# Reading a minibinder interface on a Myxococcia sigma factor, one trial at a time

The surface in question is broad and almost entirely helical. Greasy patches are broken up by arginines, lysines and histidines, with a few acidic residues at the edges. It belongs to a Sigma-70 family RNA polymerase sigma factor from Myxococcia, a member of the protein family that guides RNA polymerase to promoters. The binder is a 64-residue minibinder with three helices. Every structure and every effect on binding described here is computed from models; none has been tested in the lab.

Target sequence: MAPGDDHFRWIGPLVHVHRPVLLRVAAREGLRPDEAFDCVQEALIGFVQRPDARTWTTRSDEVSRMLVALVRNRARNMRRLHHRSRPHTSEEAWLGALFDASPSVDELIERMEEHARLRACVDRLAEAQRHVVTLRMLEDLPGETVADELCTTPGNVAVLLHRAKVNLRACMTAG

Starting binder sequence: MSEEEREDLEFFLSFLRSLLRRGVIKDRREFAEFFIIFWVEHTPDDGEVDEEVVDLFREYLAAL

Backbone model:
């Protein structure tokens, strides 16, 4: 298995799988919906900044327990700011350690390889599809502007974008 | 797109934006590339949904 095959893909599944449960945990701790949103966001940000975060992606139950603990601890701290309670225990030190991580040189190299893989797949798209993905998503142009640049219609730009998505999925999956 | 799918998407976009603001993600190009992977892997294969997803993506970029 190539070293970079799963590095870029672990963040999406992390958020997608855990968000619903973590929001429920924050709500059970008494947070309002906007507070729960922020709480879970900060817990996930702290987790992805860990140097070892990527190695945990295959241990879903262990990751879940760690994220639940992070959310629970943060939720209790957030409630304390609005309703004074007794001072915190040792959990704050543990959370601080999670948020002090920074990328290593090896992590930077792995991120470059993941981006290169996406770029290679984009480069393999048929010309019209590649232009639409590049202009709409990498250059952040509105669909009408892209249609004008490609001498086509906004409806056709949408069709091409969908086709590009299907082809990118196939390319990224095949390796 | 369903309300649940939209909430999932908005959560992810907010997450990426926070990573960009904190320097975990280096620039808008990297932000877009992370989003393209999520879009390809975790959103429905439906052309109307794809338009909604890309429009929402652009809204989040514009708010940076």
């Amino acid at each position: 298995m190539a070293p970079g095959d799963d590095h870029f893909r672990w963040i999406g599944p992390l958020v997608h799988v855990h968000r619903p449960v973590l929001l429920r945990v924050a709500a059970r701790e008494g947070l309002r919906p906007d507070e729960a949103f922020d709480c879970v966001q900060e817990a996930l940000i702290g987790f992805v900044q860990r140097p070892d975060a990527r190695t945990w992606t295959t241990r879903s139950d262990e990751v879940s327990r760690m994220l639940v603990a992070l959310v629970r601890n943060r939720a209790r701290n957030m409630r304390r700011l609005h309703h004074r309670s007794r001072p915190h225990t040792s959990e704050e030190a543990w959370l601080g350690a999670l948020f002090d991580a920074s990328p290593s040189v090896d992590e930077l190299i792995e991120r470059m390889e993941e981006h290169a893989r996406l770029r290679a797949c984009v480069d393999r798209l048929a010309e019209a599809q590649r232009h639409v993905v590049t202009l709409r998503m990498l250059e952040d142009l509105p669909g009408e502007t892209v249609a004008d640049e490609l001498c086509t219609t906004p409806g056709n730009v949408a069709v091409l974008l969908h086709r590009a998505k299907v082809n990118l999925r196939a390319c990224m999956t095949a390796g | 797109m369903s309300e649940e799918e939209r909430e999932d998407l908005e959560f992810f976009l907010s997450f990426l934006r926070s990573l960009l603001r904190r320097g975990v993600i280096k620039d808008r190009r990297e932000f877009a590339e992370f989003f393209i992977i999520f879009w390809v892997e975790h959103t429905p294969d439906d052309g109307e949904v794809d338009e909604e997803v890309v429009d929402l993506f652009r809204e989040y970029l514009a708010a940076l």

In the starting model, binder helix 1 lays F11 and F15 into a target pocket lined by V15, F37, V40, L44, I45 and V48. Helix 2 runs past target F8, H16, L118 and M137. Helix 3 sets acids and an arginine against target R136, D140, H162 and K165. Each trial below changes the parent sequence, meaning the best design so far.

## Trial 1: E33D

For the binder carrying E33D, the predicted association with the target is on par with the parent sequence, so E33 stays. This helix 2 residue hydrogen-bonds to target H115, pairs with the positive charge of R119 and packs on L118. Aspartate keeps all of that. The likely reason for the tie is that the negative charge is preserved, even on a side chain one carbon shorter.

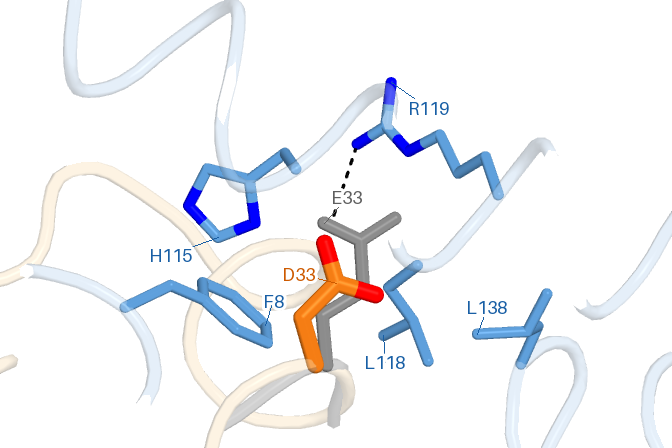
Close-up of E33D, with the old side chain in gray, the new one in orange and target residues F8, H115, L118, R119 and L138 in blue. Throughout, dashed lines are the polar contacts of just the one model drawn; some don't hold up in repeat predictions, and the text doesn't count them.

## Trial 2: F34R + L61Y

Of the two, the parent sequence and the F34R + L61Y variant, the better predicted binder is the variant, and both edits carry forward. In helix 2, F34 only packs on target F8; R34 still does, and its side chain adds a hydrogen bond to the F8 backbone. Near the end of helix 3, L61 packs on D140, while Y61 packs on L138 and hydrogen-bonds to its backbone. The gain plausibly comes from side chains that can make both greasy and polar contacts, but the pair can't be split into separate credits.

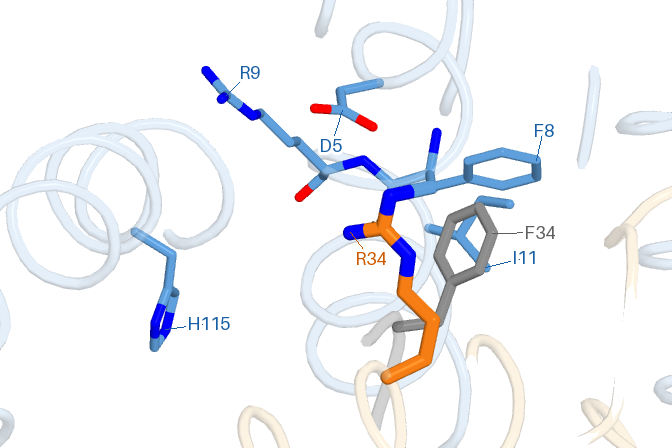
Close-up of F34R with target residues D5, F8, R9, I11 and H115.

## Trial 3: E51N

With E51N, the overall complex seems more loosely bound in the prediction, and the edit is dropped. E51, in helix 3, forms a salt bridge with target R136 in the parent. N51 still reaches R136, but through a hydrogen bond, and it packs on A158. Asparagine has no charge, so losing the charge pairing is a reasonable explanation.

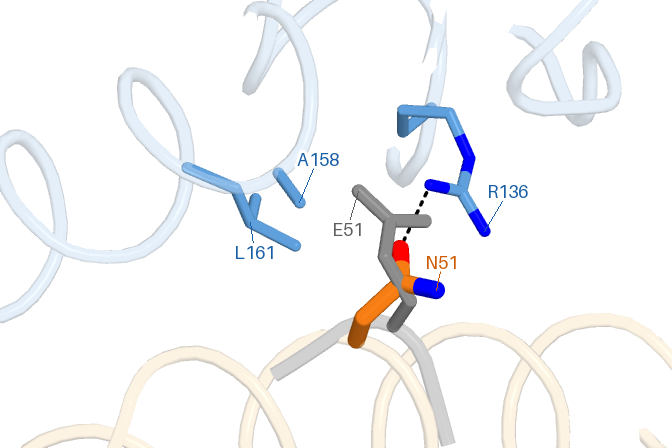
Close-up of E51N, the old binder laid onto the new pose, with target residues R136, A158 and L161.

## Trial 4: E33D + F38W

Binding-wise, the E33D + F38W variant is predicted to be impaired, and the parent sequence stands. Both residues are in helix 2. In the parent, E33 lightly touches target L138 and F38 packs on G12 and H16. The variant's model is too uncertain to read its new contacts. E33D alone was level in an earlier parent, which points suspicion at the bulkier tryptophan without proving it.

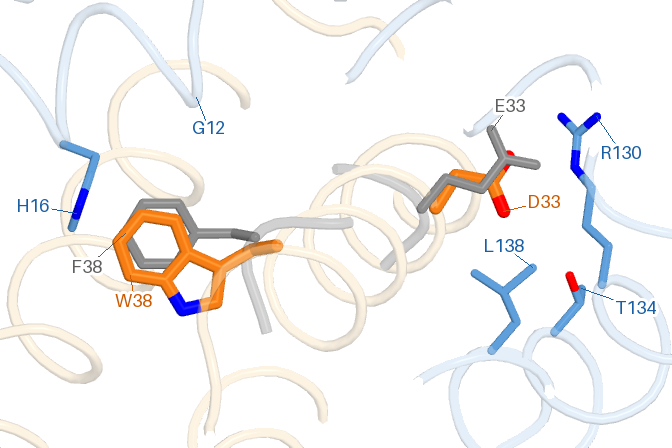
Close-up of E33D + F38W, the variant laid onto the earlier design's pose, with target residues G12, H16, R130, T134 and L138.

## Trial 5: H42F

For the binder carrying H42F, the predicted association with the target is strongly favored over the parent sequence, and F42 carries forward. At the end of helix 2, H42 hydrogen-bonds to target H16 and packs on it. F42 gives up the hydrogen bond and packs on both P13 and H16. Since this edit stands alone, the gain is its own. A greasy aromatic ring probably suits a proline and a histidine better than a second histidine does.

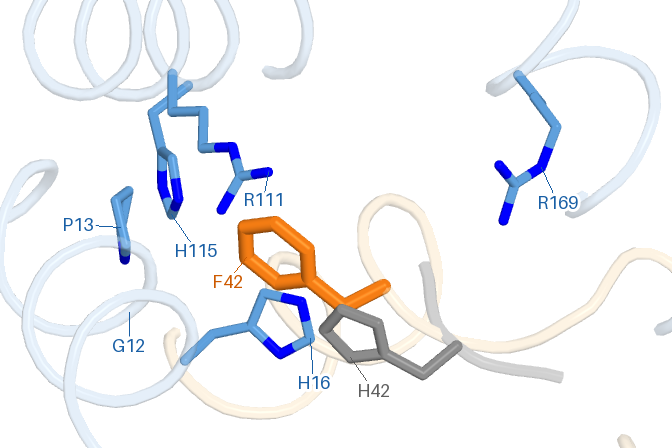
Close-up of H42F with target residues G12, P13, H16, R111, H115 and R169.

## Trial 6: R34E + F42Y

Of the two, the parent sequence and the R34E + F42Y variant, the better predicted binder is the parent sequence, by a wide margin. R34's hydrogen bond to the F8 backbone disappears; E34 bonds to target H115 instead. Y42 packs on P13 and H16 just as F42 did. The changed partner at position 34 may matter, but with two edits at once the blame can't be assigned.

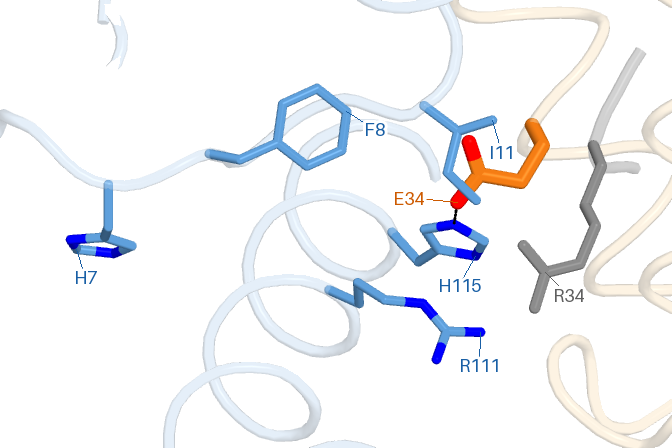
Close-up of R34E with target residues H7, F8, I11, R111 and H115.

## Trial 7: F42Y + T43G

With F42Y + T43G, the overall complex seems much more loosely bound, again as a prediction, and neither edit is kept. Y42 actually gains contacts, packing on G12 and R111 as well as P13 and H16, and hydrogen-bonding to R111. In the loop after helix 2, T43 hydrogen-bonds to target K165, whereas G43 only grazes R169. Glycine has no side chain to make that bond, which is a likely part of the cost.

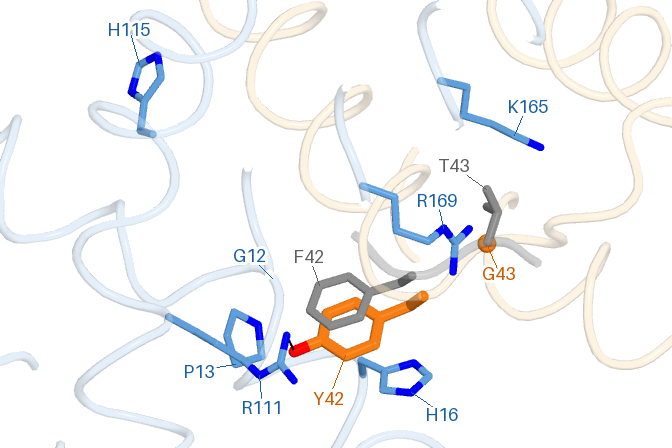
Close-up of F42Y + T43G with target residues G12, P13, H16, R111, H115, K165 and R169.

## Trial 8: E4Y + V24L

Binding-wise, the E4Y + V24L variant is predicted to be severely impaired, so the parent sequence stays. Position 4, in helix 1, lies at the fringe: E4 grazes target R19, and Y4 grazes R19 and P20. V24, in the loop between helices 1 and 2, packs on Q49, and so does L24. These contacts don't explain so large a drop.

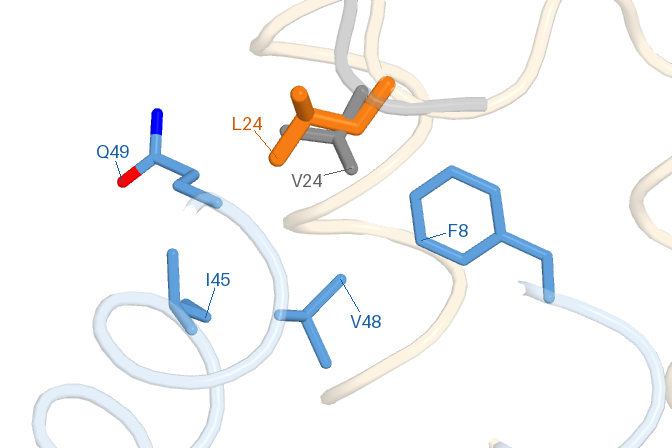
Close-up of V24L with target residues F8, I45, V48 and Q49.

## Trial 9: F15A + A32D

For the binder carrying F15A + A32D, the predicted association with the target is strongly disfavored relative to the parent sequence, which is retained. F15, in helix 1, packs on target I11, V15, L44, I45 and V48, and A15 holds no steady contact. In helix 2, A32 lightly touches M137 and L138, and D32 packs on L138. The whole pose shifts, and D8 loses its contacts with H16 and R19. Emptying a greasy pocket is the likeliest cause, though A32D may contribute.

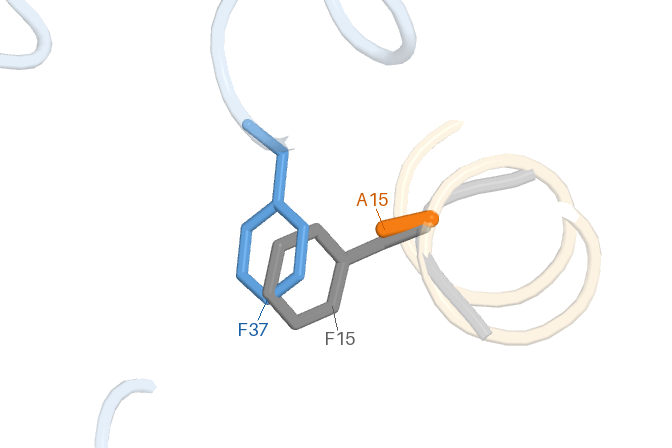
Close-up of F15A, the old binder laid onto the new pose, with target residue F37.

## Trial 10: R34E + P44D

Of the two, the parent sequence and the R34E + P44D variant, the better predicted binder is the parent sequence. E34 now packs on target R9 and hydrogen-bonds to its backbone, in place of R34's contacts with F8. In the loop after helix 2, P44's backbone hydrogen bond to K165 gives way to a salt bridge between D44 and R169. New polar contacts thus come with a worse prediction, and the contacts alone don't say why.

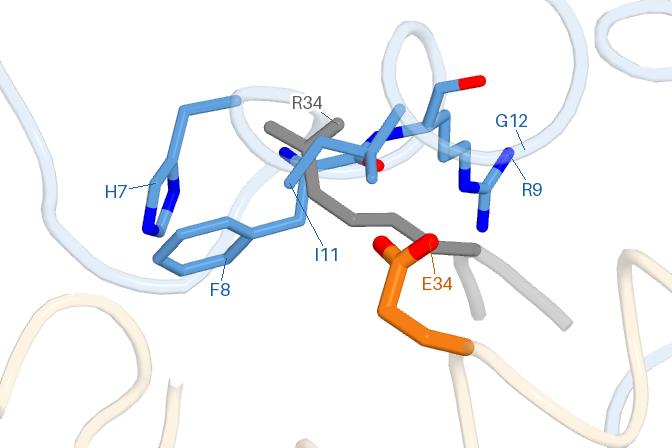
Close-up of R34E with target residues H7, F8, R9, I11 and G12.

## Trial 11: L19I + R22L

With L19I + R22L, the overall complex seems far more loosely bound in the model, and the parent sequence holds. Both positions are in helix 1. L19 packs on target I11 and I45; I19 keeps only I11. R22 forms a salt bridge with E42 and packs on I45, while L22 merely brushes I45 and Q49. Leucine can't pair with a negative charge, so losing the E42 bridge probably hurts, alongside whatever L19I costs.

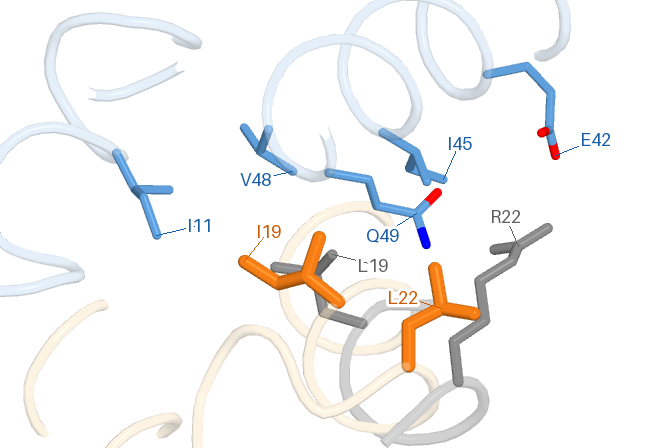
Close-up of L19I + R22L with target residues I11, E42, I45, V48 and Q49.

## Trial 12: E41K + T43N

Binding-wise, the E41K + T43N variant is predicted to be badly impaired and is set aside. E41, in helix 2, sits near target E114, a like charge, yet K41 finds no steady contact. N43 keeps the hydrogen bond to K165 that T43 makes. The backbone hydrogen bonds from V40 to R169 and from G47 to H162 vanish, but the contacts don't clearly account for the size of the drop.

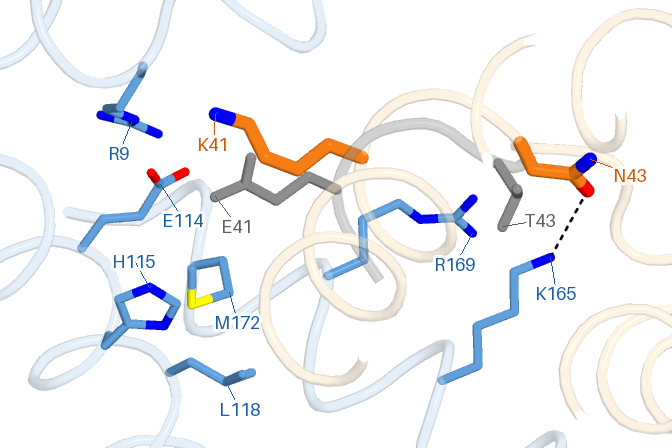
Close-up of E41K + T43N with target residues R9, E114, H115, L118, K165, R169 and M172.

## Trial 13: F15M + V24S

For the binder carrying F15M + V24S, the predicted association with the target is strongly disfavored relative to the parent sequence, which stays. M15 leaves F15's pocket and packs on target P20. S24 swaps packing on Q49 for a hydrogen bond to D106. The pose shifts again. Methionine is greasy but not aromatic, so the pocket may want the ring itself, though V24S clouds the reading.

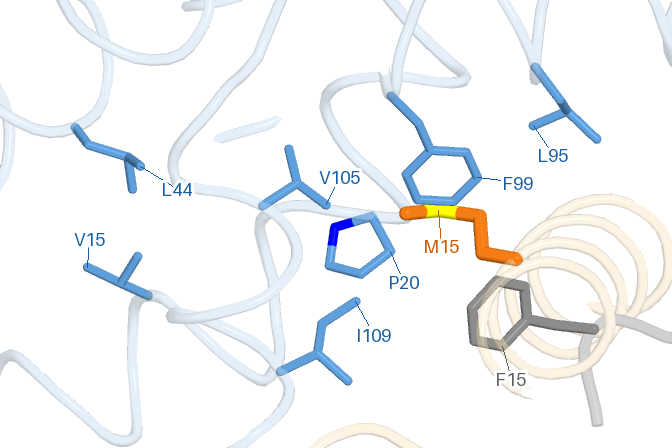
Close-up of F15M with target residues V15, P20, L44, L95, F99, V105 and I109.

## Trial 14: F11R + I37A

Of the two, the parent sequence and the F11R + I37A variant, the better predicted binder is clearly the parent sequence. F11, in helix 1, packs on target V15, R19, F37, V40, Q41 and L44; I37, in helix 2, packs on L118. The variant has no reliably placed model, so its contacts can't be compared. A positive charge among greasy residues and close to R19 is a plausible culprit.

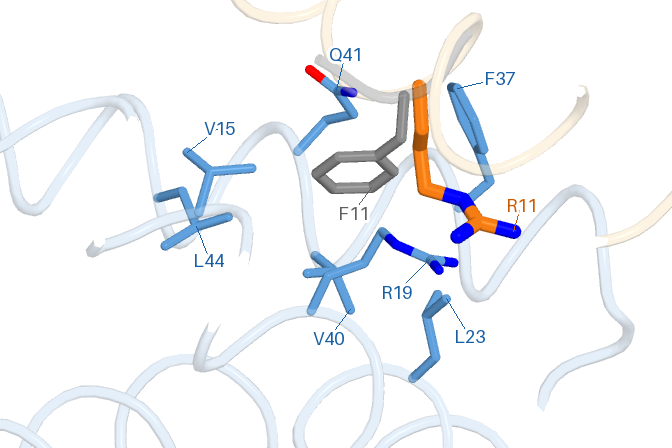
Close-up of F11R, the variant laid onto the earlier design's pose, with target residues V15, R19, L23, F37, V40, Q41 and L44.

## Trial 15: I37E + G47P

With I37E + G47P, the overall complex seems more tightly bound, by prediction, and both edits carry forward. I37 packs on target L118; E37 keeps that contact and adds R9. At the start of helix 3, G47's backbone hydrogen bond to H162 is replaced by P47 packing on the same histidine. A negative charge beside R9 is a sensible source of gain, but the share owed to each edit is unknown.

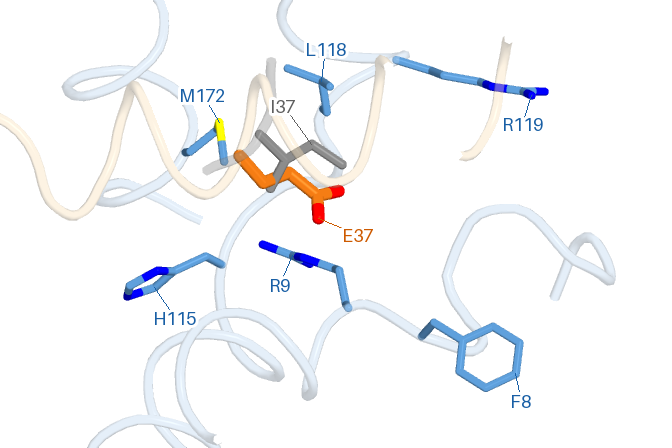
Close-up of I37E with target residues F8, R9, H115, L118, R119 and M172.

## Trial 16: P47A + R58A

Binding-wise, the P47A + R58A variant is predicted to be severely impaired, and the parent sequence remains. P47 packs on H162, and A47 has no steady contact. R58, in helix 3, forms a salt bridge with target D140 and packs on P142, despite the like charge of R136 nearby; A58 touches nothing steadily. Losing the charge pair with D140 likely costs the most, though the two edits aren't separated.

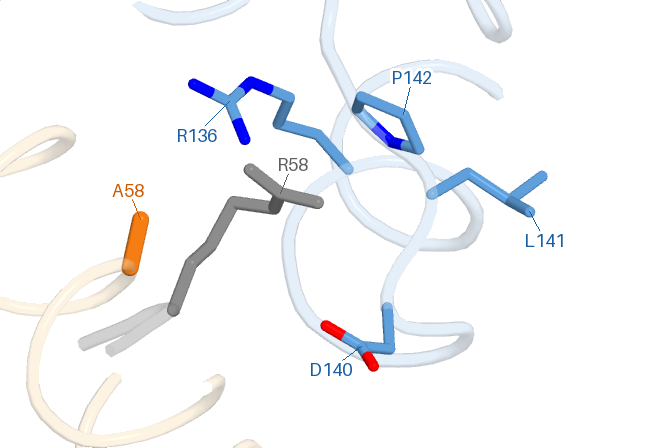
Close-up of R58A with target residues R136, D140, L141 and P142.

## Trial 17: F11Y + P44E

For the binder carrying F11Y + P44E, the predicted association with the target is disfavored relative to the parent sequence. Y11 keeps most of F11's packing but loses V40, and its side chain hydrogen-bonds to the Q41 backbone where F11 used its own backbone to reach Q41. E44 keeps P44's backbone hydrogen bond to K165. A polar hydroxyl in a mostly greasy pocket may be the problem, but P44E can't be excluded.

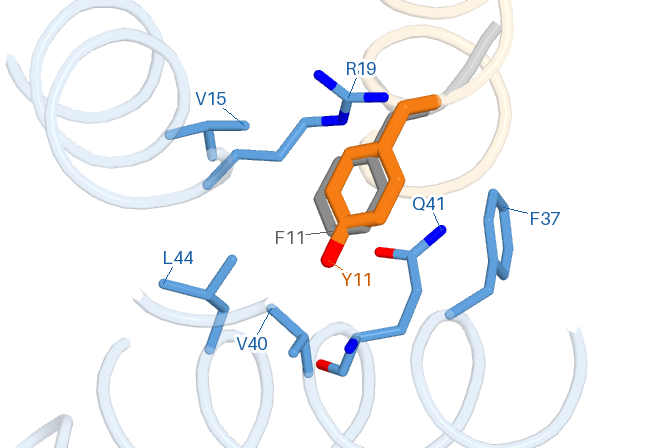
Close-up of F11Y with target residues V15, R19, F37, V40, Q41 and L44.

## The best design and what this target wants

The overall best is the parent sequence from trial 15, carrying F34R, L61Y, H42F, I37E and G47P. It is predicted to bind far better than the starting design.

Final binder sequence: MSEEEREDLEFFLSFLRSLLRRGVIKDRREFAERFIEFWVEFTPDDPEVDEEVVDLFREYYAAL

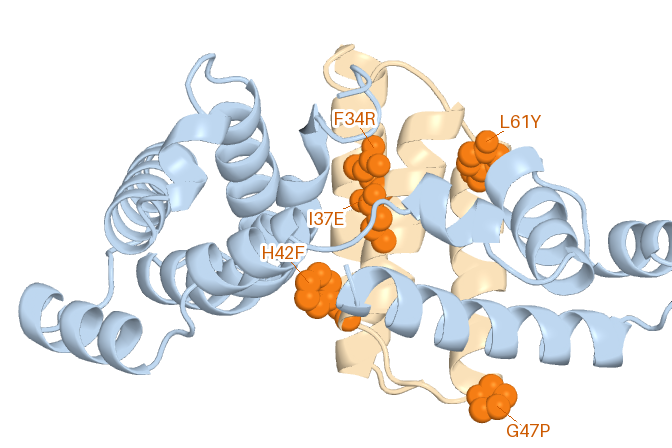
The whole final complex, with the target in pale blue, the binder in pale orange and the side chains that differ from the start as orange spheres.

The predictions favor phenylalanine at binder positions 11 and 15, filling the greasy pocket around target V15, F37, L44 and I45. Alanine, methionine, arginine and even tyrosine there all came with worse predictions, though always beside a second edit. Position 42 favors phenylalanine against P13 and H16. Its advantage over histidine is isolated; its advantage over tyrosine is not.

Around that core, the predictions favor matching charge. Glutamate at 51 suits target R136 better than asparagine does, and this comparison is clean. At 33, either acid serves near R119. Arginine at 22 facing E42, arginine at 58 facing D140 and glutamate at 37 near R9 all look worth keeping, on evidence from paired edits. So does arginine at 34 by F8, where glutamate fared worse twice.

Threonine at 43 and proline at 44 and 47 are also best left alone, with the same caution. What to avoid is shrinking or charging the helix 1 phenylalanines, removing charges that have a partner, and assuming that a new hydrogen bond or salt bridge will pay for lost contacts: several variants gained one and were still predicted to bind worse.